User: How can a binder cover a greasy patch of valines, isoleucine and proline while also satisfying the charged side chains around it? The site belongs to ribonuclease P protein component 4 from Candidatus Methanoliparales.

Target: MRREKILRRDMAKERIGILFKMAEKTFDESPKMSDHYIGIARKISMRYNVRFDKEQRRRICHRCYSFLVPGANCRVRIGGKHVTVSCLNCGGCMRYQYNTRRI

Starting minibinder: QSLLERLKEEREEEERLKNIVFYAYYRINGKYKGGMSLEDLRKVIRILEESRVKEKFQDAIEKIKEYLRNQ

Modelled complex:
């Protein structure tokens, strides 16, 4: 990979990280602005082919792309084999497996 | 079961458990307390203690237990 392309991807990762921090900071005053920052981060991710890390992906509703703040606009429940995160904005559910005990 | 397969399974289990710890920590340290219930925090402790990788989560287990004792 060329050095220039690596630098562009590193800059994109940094900008995405800043946008997630801004989304967190502004949520109390304007959830719509938090969603806007996530929209920009998604455009940067697509433009520069930079994936969100796992922590970042957990902060976005996969149906409506709202910035998720546990306790404010989403609910978390521990089920038998999954963590279920329910987006209260659109009703979308994300399920994350945690149980690996089988055999 | 080969050693390589066991290590892979443990890493996958660790990654999945990091996810539930994230939500537990958000309840403990976060501004909004209503995302995960106290009952679910107790489930997180049991899940971590019963896991194959519980030694990697002892700090998390202790922090969650301490939080619950102060509730």
């Amino acid at each position: 990979m060329r050095r220039e392309k690596i630098l562009r991807r590193d800059m994109a990762k940094e900008r995405i990280g800043i946008l997630f921090k801004m989304a967190e900071k502004t949520f109390d005053e304007s959830p719509k602005m938090s969603d806007h920052y996530i929209g920009i981060a998604r455009k940067i991710s697509m433009r520069y082919n930079v994936r969100f890390d796992k922590e970042q992906r957990r902060r976005i509703c996969h149906r409506c792309y709202s910035f998720l703040v546990p306790g404010a606009n989403c609910r978390v429940r521990i089920g038998g084999k999954h963590v279920t995160v329910s987006c209260l904005n659109c009703g979308g559910c994300m399920r994350y497996q945690y149980n690996t005990r089988r055999i | 079961q080969s050693l390589l397969e066991r290590l892979k399974e443990e890493r996958e289990e660790e990654e999945r458990l990091k996810n539930i710890v994230f939500y537990a920590y958000y309840r403990i340290n976060g501004k909004y307390k209503g995302g995960m219930s106290l009952e679910d925090l107790r489930k997180v402790i049991r899940i971590l203690e019963e896991s194959r990788v519980k030694e990697k989560f002892q700090d998390a287990i202790e922090k969650i237990k301490e939080y619950l004792r102060n509730q």

Expert: All structures and effects here come from computational assessment of the interface, not from experiments. Each candidate makes swaps in the binder and is compared with the running best.

User: What does Y23V+G35I do? Binder Tyr23 lies against target Arg58, Pro70, Val76, Val83 and Val85, and binder Gly35 shares a backbone hydrogen bond with Val76.

Expert: It brings a large predicted loss. The new valine reaches only target Val76, while the isoleucine trades the backbone bond for contact with target Pro70 and Gly71. An underfilled hydrophobic patch probably contributes.

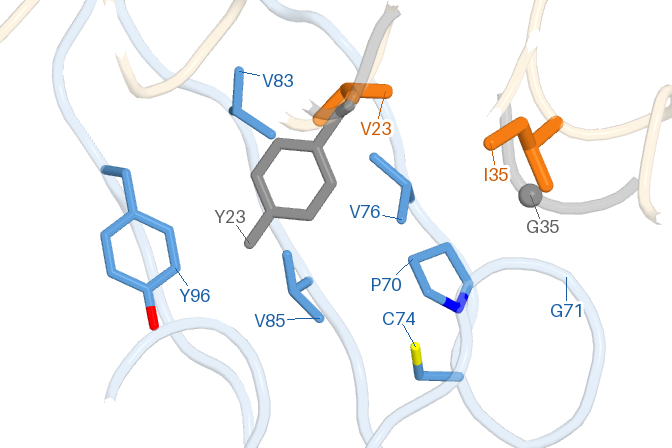
Y23V+G35I near target Pro70, Val76 and Val83, with old side chains gray, new ones orange and target residues blue. Dashes in these pictures mark polar contacts in a single prediction; the description keeps to bonds found in a majority of the models.

User: And Y23Q+Y26R? Besides Tyr23, this replaces binder Tyr26, which hydrogen-bonds to target Glu24 and touches Val69 and Pro70.

Expert: This candidate is less likely to bind, by the model. Glutamine keeps only target Val76; arginine pairs with target Glu24 but approaches the positive Arg59. Lost aromatic packing may outweigh the new salt bridge.

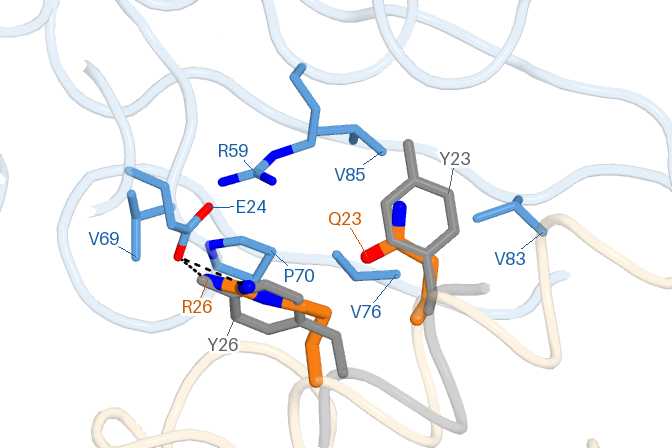
Y23Q+Y26R with target Glu24, Arg59 and Val76.

User: What about K31D+D40V? Binder Lys31 forms a salt bridge with target Asp28, and binder Asp40 hydrogen-bonds to target Ile78's backbone.

Expert: The pair is expected to reduce affinity sharply. Aspartate puts a negative charge beside target Asp28, and valine touches Ile78 without the bond. Either could be costly.

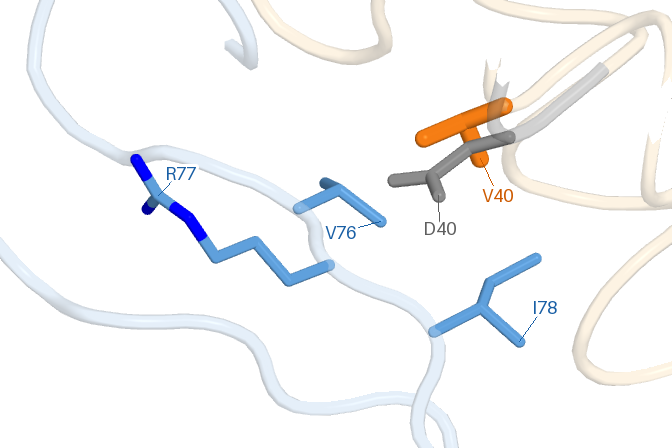
D40V beside target Arg77 and Ile78.

User: How does F22Q+Y23V fare? Binder Phe22 rests on target Arg58 and Arg59, beside the patch that binder Tyr23 covers.

Expert: It gives a predicted loss. Glutamine only grazes target Glu55, and valine retains just Pro70 and Val76. Removing both rings probably leaves too little surface covered.

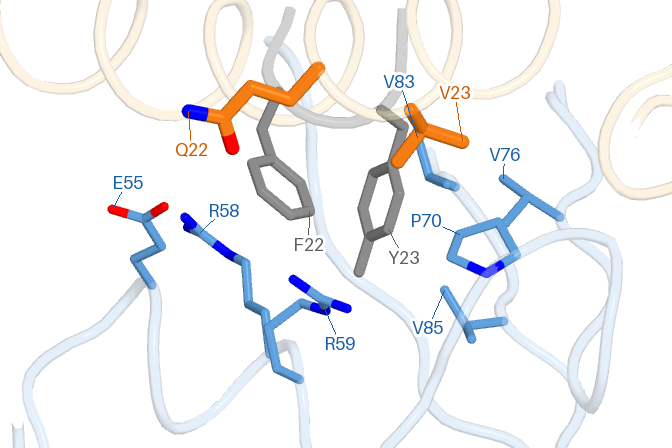
F22Q+Y23V with target Arg58, Arg59 and Val76.

User: What happens with R16N+G35K? Binder Arg16 contacts target Gln97 and Tyr98, and the glycine bonds to target Val76.

Expert: Predicted binding is essentially unchanged. Asparagine keeps those contacts and adds hydrogen bonds to target Arg58 and Gln97's backbone. Lysine meets target Arg75 but loses the Val76 bond, so the effects may cancel.

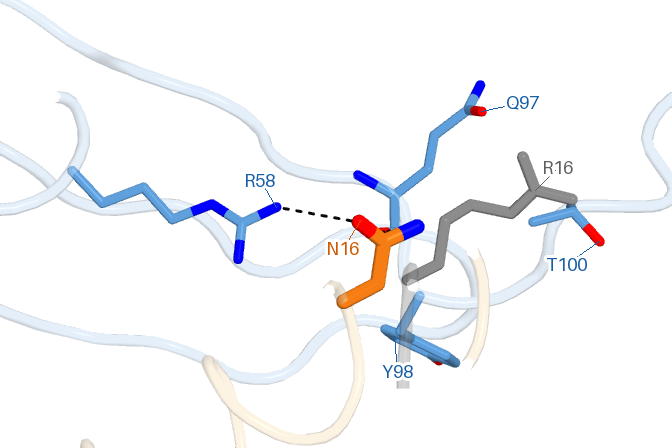
R16N among target Arg58, Gln97 and Tyr98.

User: And Y25L+Y26K? Binder Tyr25 has no consistent target contact, whereas its neighbor meets target Glu24, Val69 and Pro70.

Expert: This is a predicted gain, and both swaps enter the running best. Leucine stays off the target, and lysine lies against target Arg59 despite their like charges, which hardly explains the gain. New hydrogen bonds from binder Asn19 and Tyr23 to the backbones of target Gln97 and Arg58 may help.

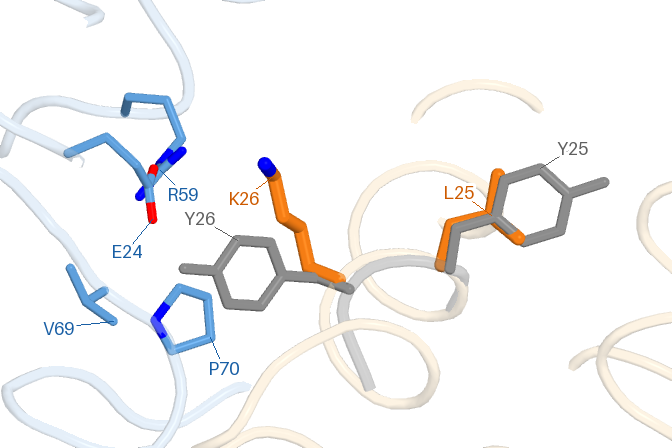
Y25L+Y26K near target Glu24, Arg59 and Pro70.

User: What about N19Y+Y23A? Binder Asn19 bonds to target Arg58 and Gln97 and touches Tyr96, while binder Tyr23 still covers the valine patch.

Expert: Together they are expected to enhance affinity, and both carry forward. Binder Tyr19 lies against target Arg58, Val76 and Val85, and alanine touches Val76. Binder Glu15 also switches its salt bridge from target Lys54 to Arg58. The new ring, one helical turn away, plausibly takes over the old ring's job, which would explain why shrinking position 23 is tolerated here.

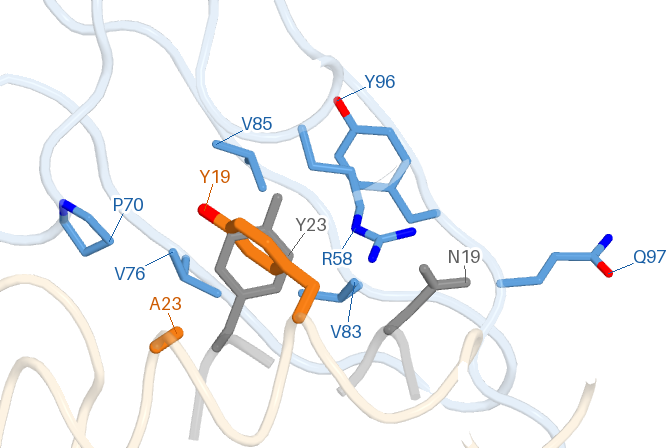
N19Y+Y23A with target Arg58, Val76 and Val85.

User: How does Y19F+K31T compare? It replaces that new tyrosine and the lysine paired with target Asp28.

Expert: By the model, it is less likely to bind. Phenylalanine keeps the ring's contacts and adds target Arg59, but threonine makes no lasting contact. The missing salt bridge or hydroxyl could be responsible.

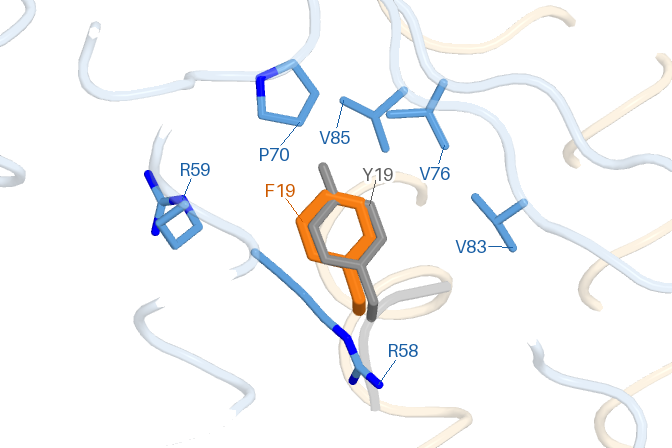
Y19F near target Arg58, Arg59 and Val76.

User: What of E50G+K63R, where neither original residue consistently reaches the target?

Expert: The prediction stays level. Neither replacement engages the target either, which probably explains the indifference.

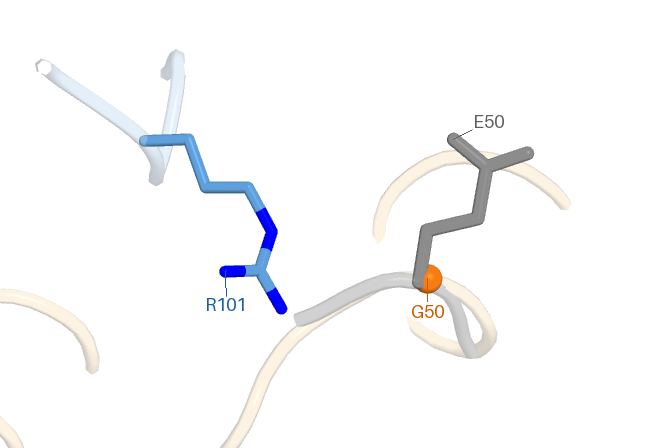
E50G shown with target Arg101.

User: And Y19I+K26M? In the running best, Tyr19 covers target Arg58, Val76 and Val85, and binder Lys26 now forms a salt bridge with target Glu24.

Expert: The predicted loss is large. Isoleucine keeps target Arg58 but shifts to Val83 and Tyr96, and methionine only brushes target Val69 and Pro70. Losing both ring and charge pair is the likely cause.

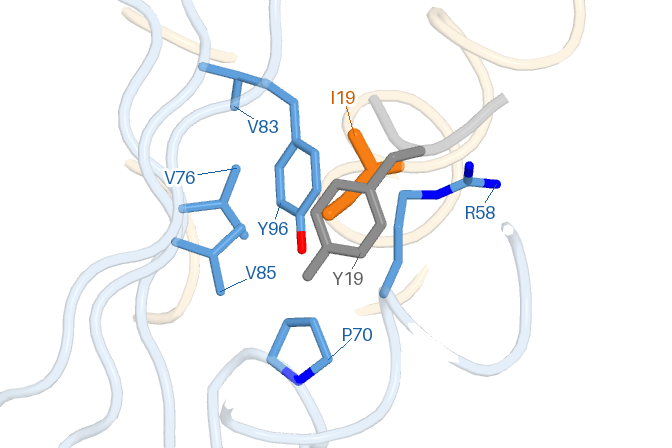
Y19I among target Arg58, Val83 and Tyr96.

User: What does F22W+K31R do? Binder Phe22 now touches target Arg59 and Pro70, and the lysine pairs with target Asp28.

Expert: It is expected to reduce affinity. Tryptophan adds a hydrogen bond to target Glu24, but arginine touches Asp28 without a salt bridge, and binder Tyr19 loses target Val76. The bulkier residues may disturb the fit.

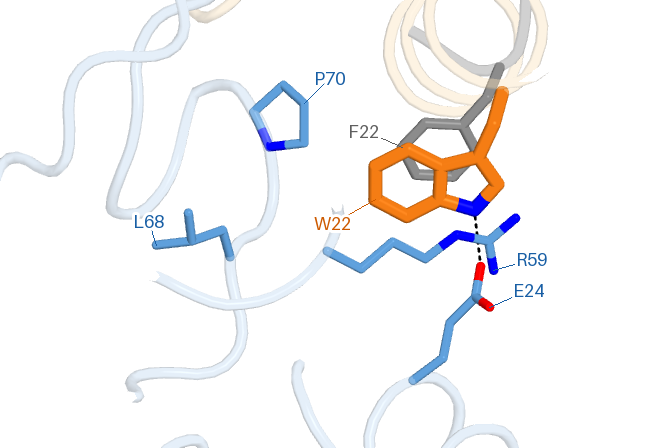
F22W beside target Glu24, Arg59 and Pro70.

User: How about Y19F+R52Y? The tyrosine sits on the valine patch, while binder Arg52 just grazes target Thr100.

Expert: The result is a predicted loss. Phenylalanine keeps the same partners, and binder Tyr52 has none. Both Y19F candidates decline, suggesting that the hydroxyl matters, though neither isolates it and the contacts show no bond for it.

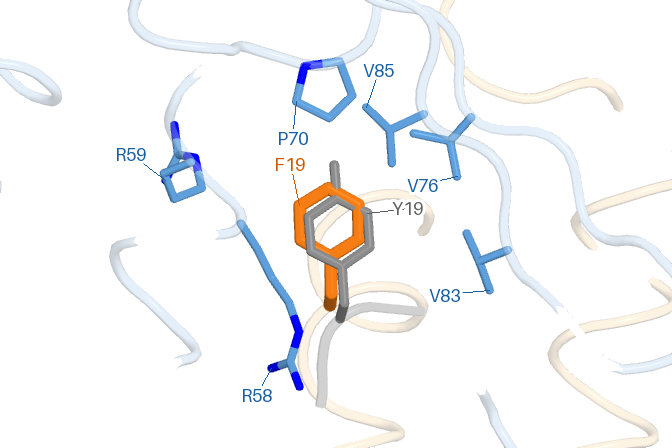
Y19F with target Arg58, Val76 and Val85.

User: And V44A+E50I? Binder Val44 skims target Ile78, and binder Glu50 has no regular partner.

Expert: Expected affinity holds about steady. Alanine still skims target Ile78 and isoleucine stays clear, so both positions seem peripheral. A new salt bridge from binder Asp40 to target Arg77 brings no evident benefit.

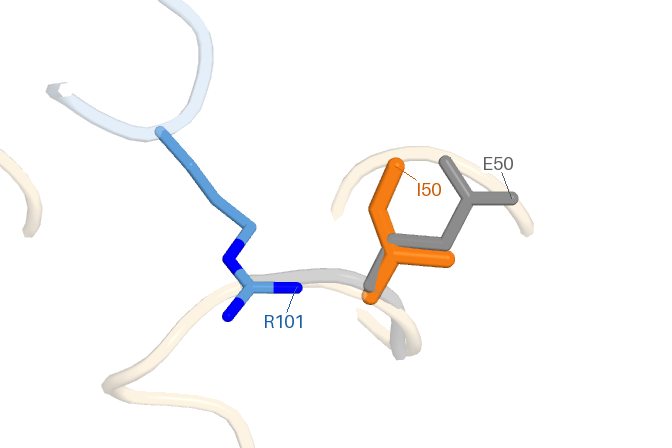
E50I shown with target Arg101.

User: What follows from E13Q+F22N? Binder Glu13 hydrogen-bonds to target Thr100, and the phenylalanine rests on target Arg59 and Pro70.

Expert: The model makes this candidate far less likely to bind. Glutamine touches target Thr100 without the bond, and asparagine loses contact altogether. The missing ring probably matters, although its share is unresolved.

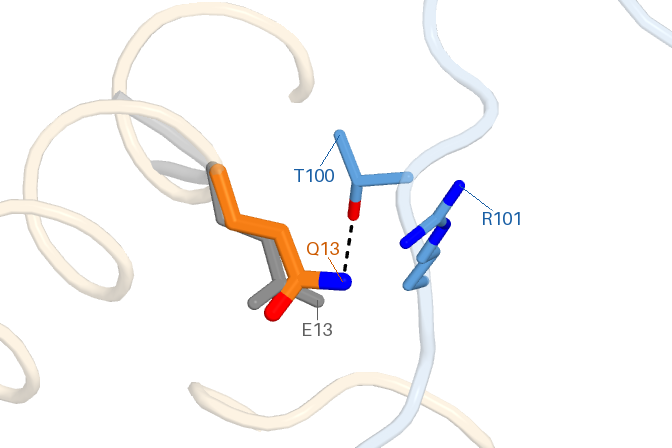
E13Q near target Thr100 and Arg101.

User: What about K18R+Y19N? Binder Lys18 pairs with target Glu55, next to the tyrosine on the valine patch.

Expert: Expected affinity falls steeply. Arginine scarcely reaches target Glu55, and asparagine keeps only Arg58. With alanine at binder position 23, neither 19 nor 23 now supplies a ring, which likely leaves the patch underfilled.

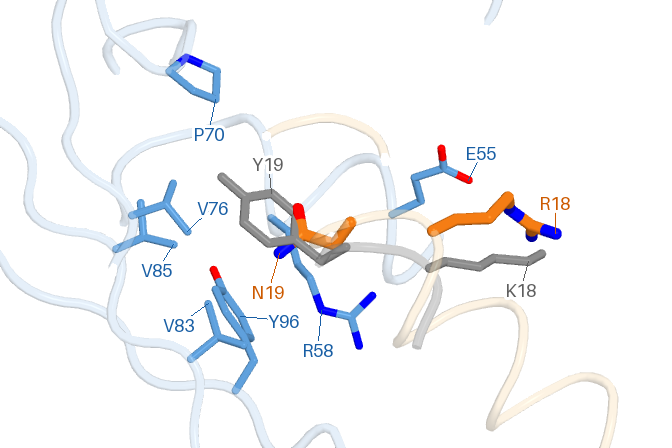
K18R+Y19N with target Glu55, Arg58 and Val76.

User: And E13G+E15D? Binder Glu13 bonds to target Thr100, while binder Glu15 touches target Lys54 and pairs with Arg58.

Expert: A loss is predicted. Aspartate keeps the bridge to target Arg58, but glycine gives up the Thr100 bond, and binder Lys18 parts from target Glu55. Thinner polar contacts along the helix may account for it.

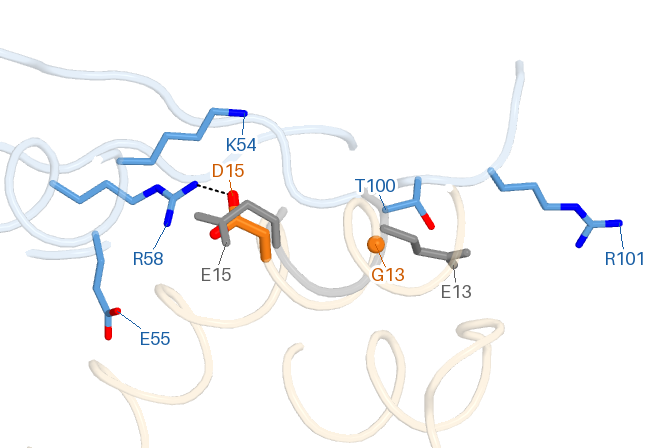
E13G+E15D near target Lys54, Arg58 and Thr100.

User: How does G35W+E50W fare? The glycine bonds to target Val76's backbone, and the glutamate sits outside the interface.

Expert: Binding becomes less likely, by the model. Binder Trp35 touches target Pro70, Gly71 and Val76, while the other tryptophan finds no partner. Hydrogen bonds to the backbones of target Val76 and Ile78 disappear, perhaps because the bulk displaces the binder's loop.

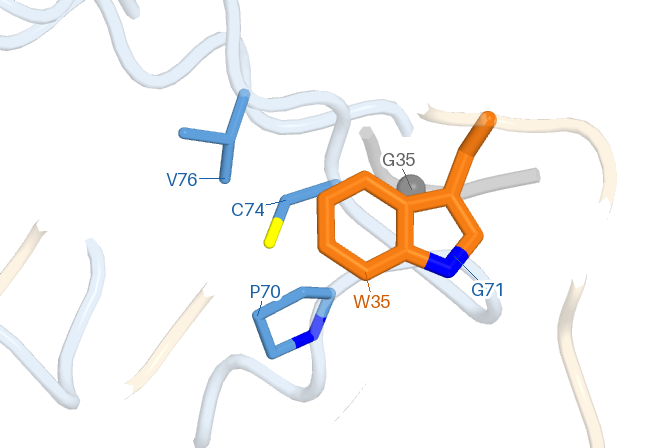
G35W beside target Pro70, Gly71 and Val76.

User: What does K26Q+V44Y do? The lysine pairs with target Glu24, and the valine lightly touches target Ile78.

Expert: It is expected to reduce affinity greatly. Glutamine merely brushes target Val69 and Pro70. Tyrosine settles against target Ile78, which binder Ile20 no longer contacts. The lost salt bridge and crowding may both contribute.

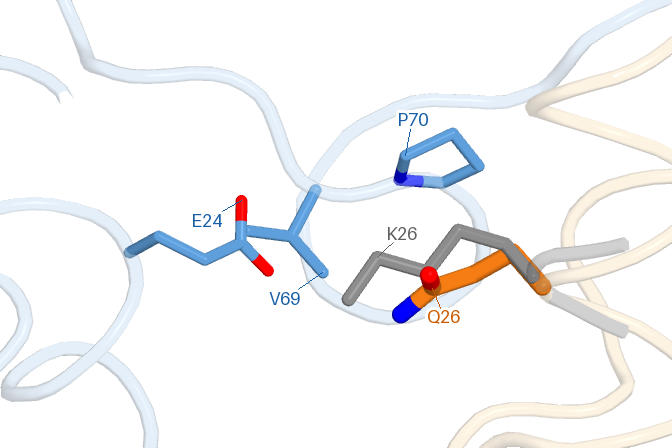
K26Q with target Glu24, Val69 and Pro70.

User: Which design comes out best overall?

Expert: The one carrying N19Y+Y23A+Y25L+Y26K, a large predicted gain over the start.

Its sequence: QSLLERLKEEREEEERLKYIVFAALKRINGKYKGGMSLEDLRKVIRILEESRVKEKFQDAIEKIKEYLRNQ

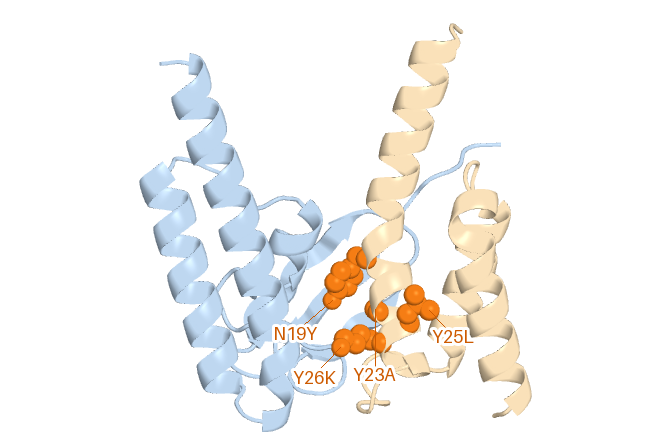
The whole final complex, target pale blue and binder pale orange, with side chains that differ from the start as orange spheres.

User: So what does this target want from a binder?

Expert: The predictions favor an aromatic ring over target Val76 and Val85, best supplied by binder Tyr19 alongside a small Ala23. Around it, binder Phe22 covers target Arg59 and Pro70. Binder Ile20, Tyr32 and Met36 add packing, though no swap tests them.

They also favor complementary charges at the rim: binder Glu15, Lys18, Lys26 and Lys31 facing target Arg58, Glu55, Glu24 and Asp28, respectively. Binder Gly35 and Asp40 hydrogen-bond to a target strand's backbone, and binder Glu13 to target Thr100.

Because the swaps come in pairs, individual roles remain inferences. Still, the predictions argue against leaving the patch without a ring, putting a small polar residue at binder position 22, neutralizing binder Lys26, or placing an acid opposite target Asp28.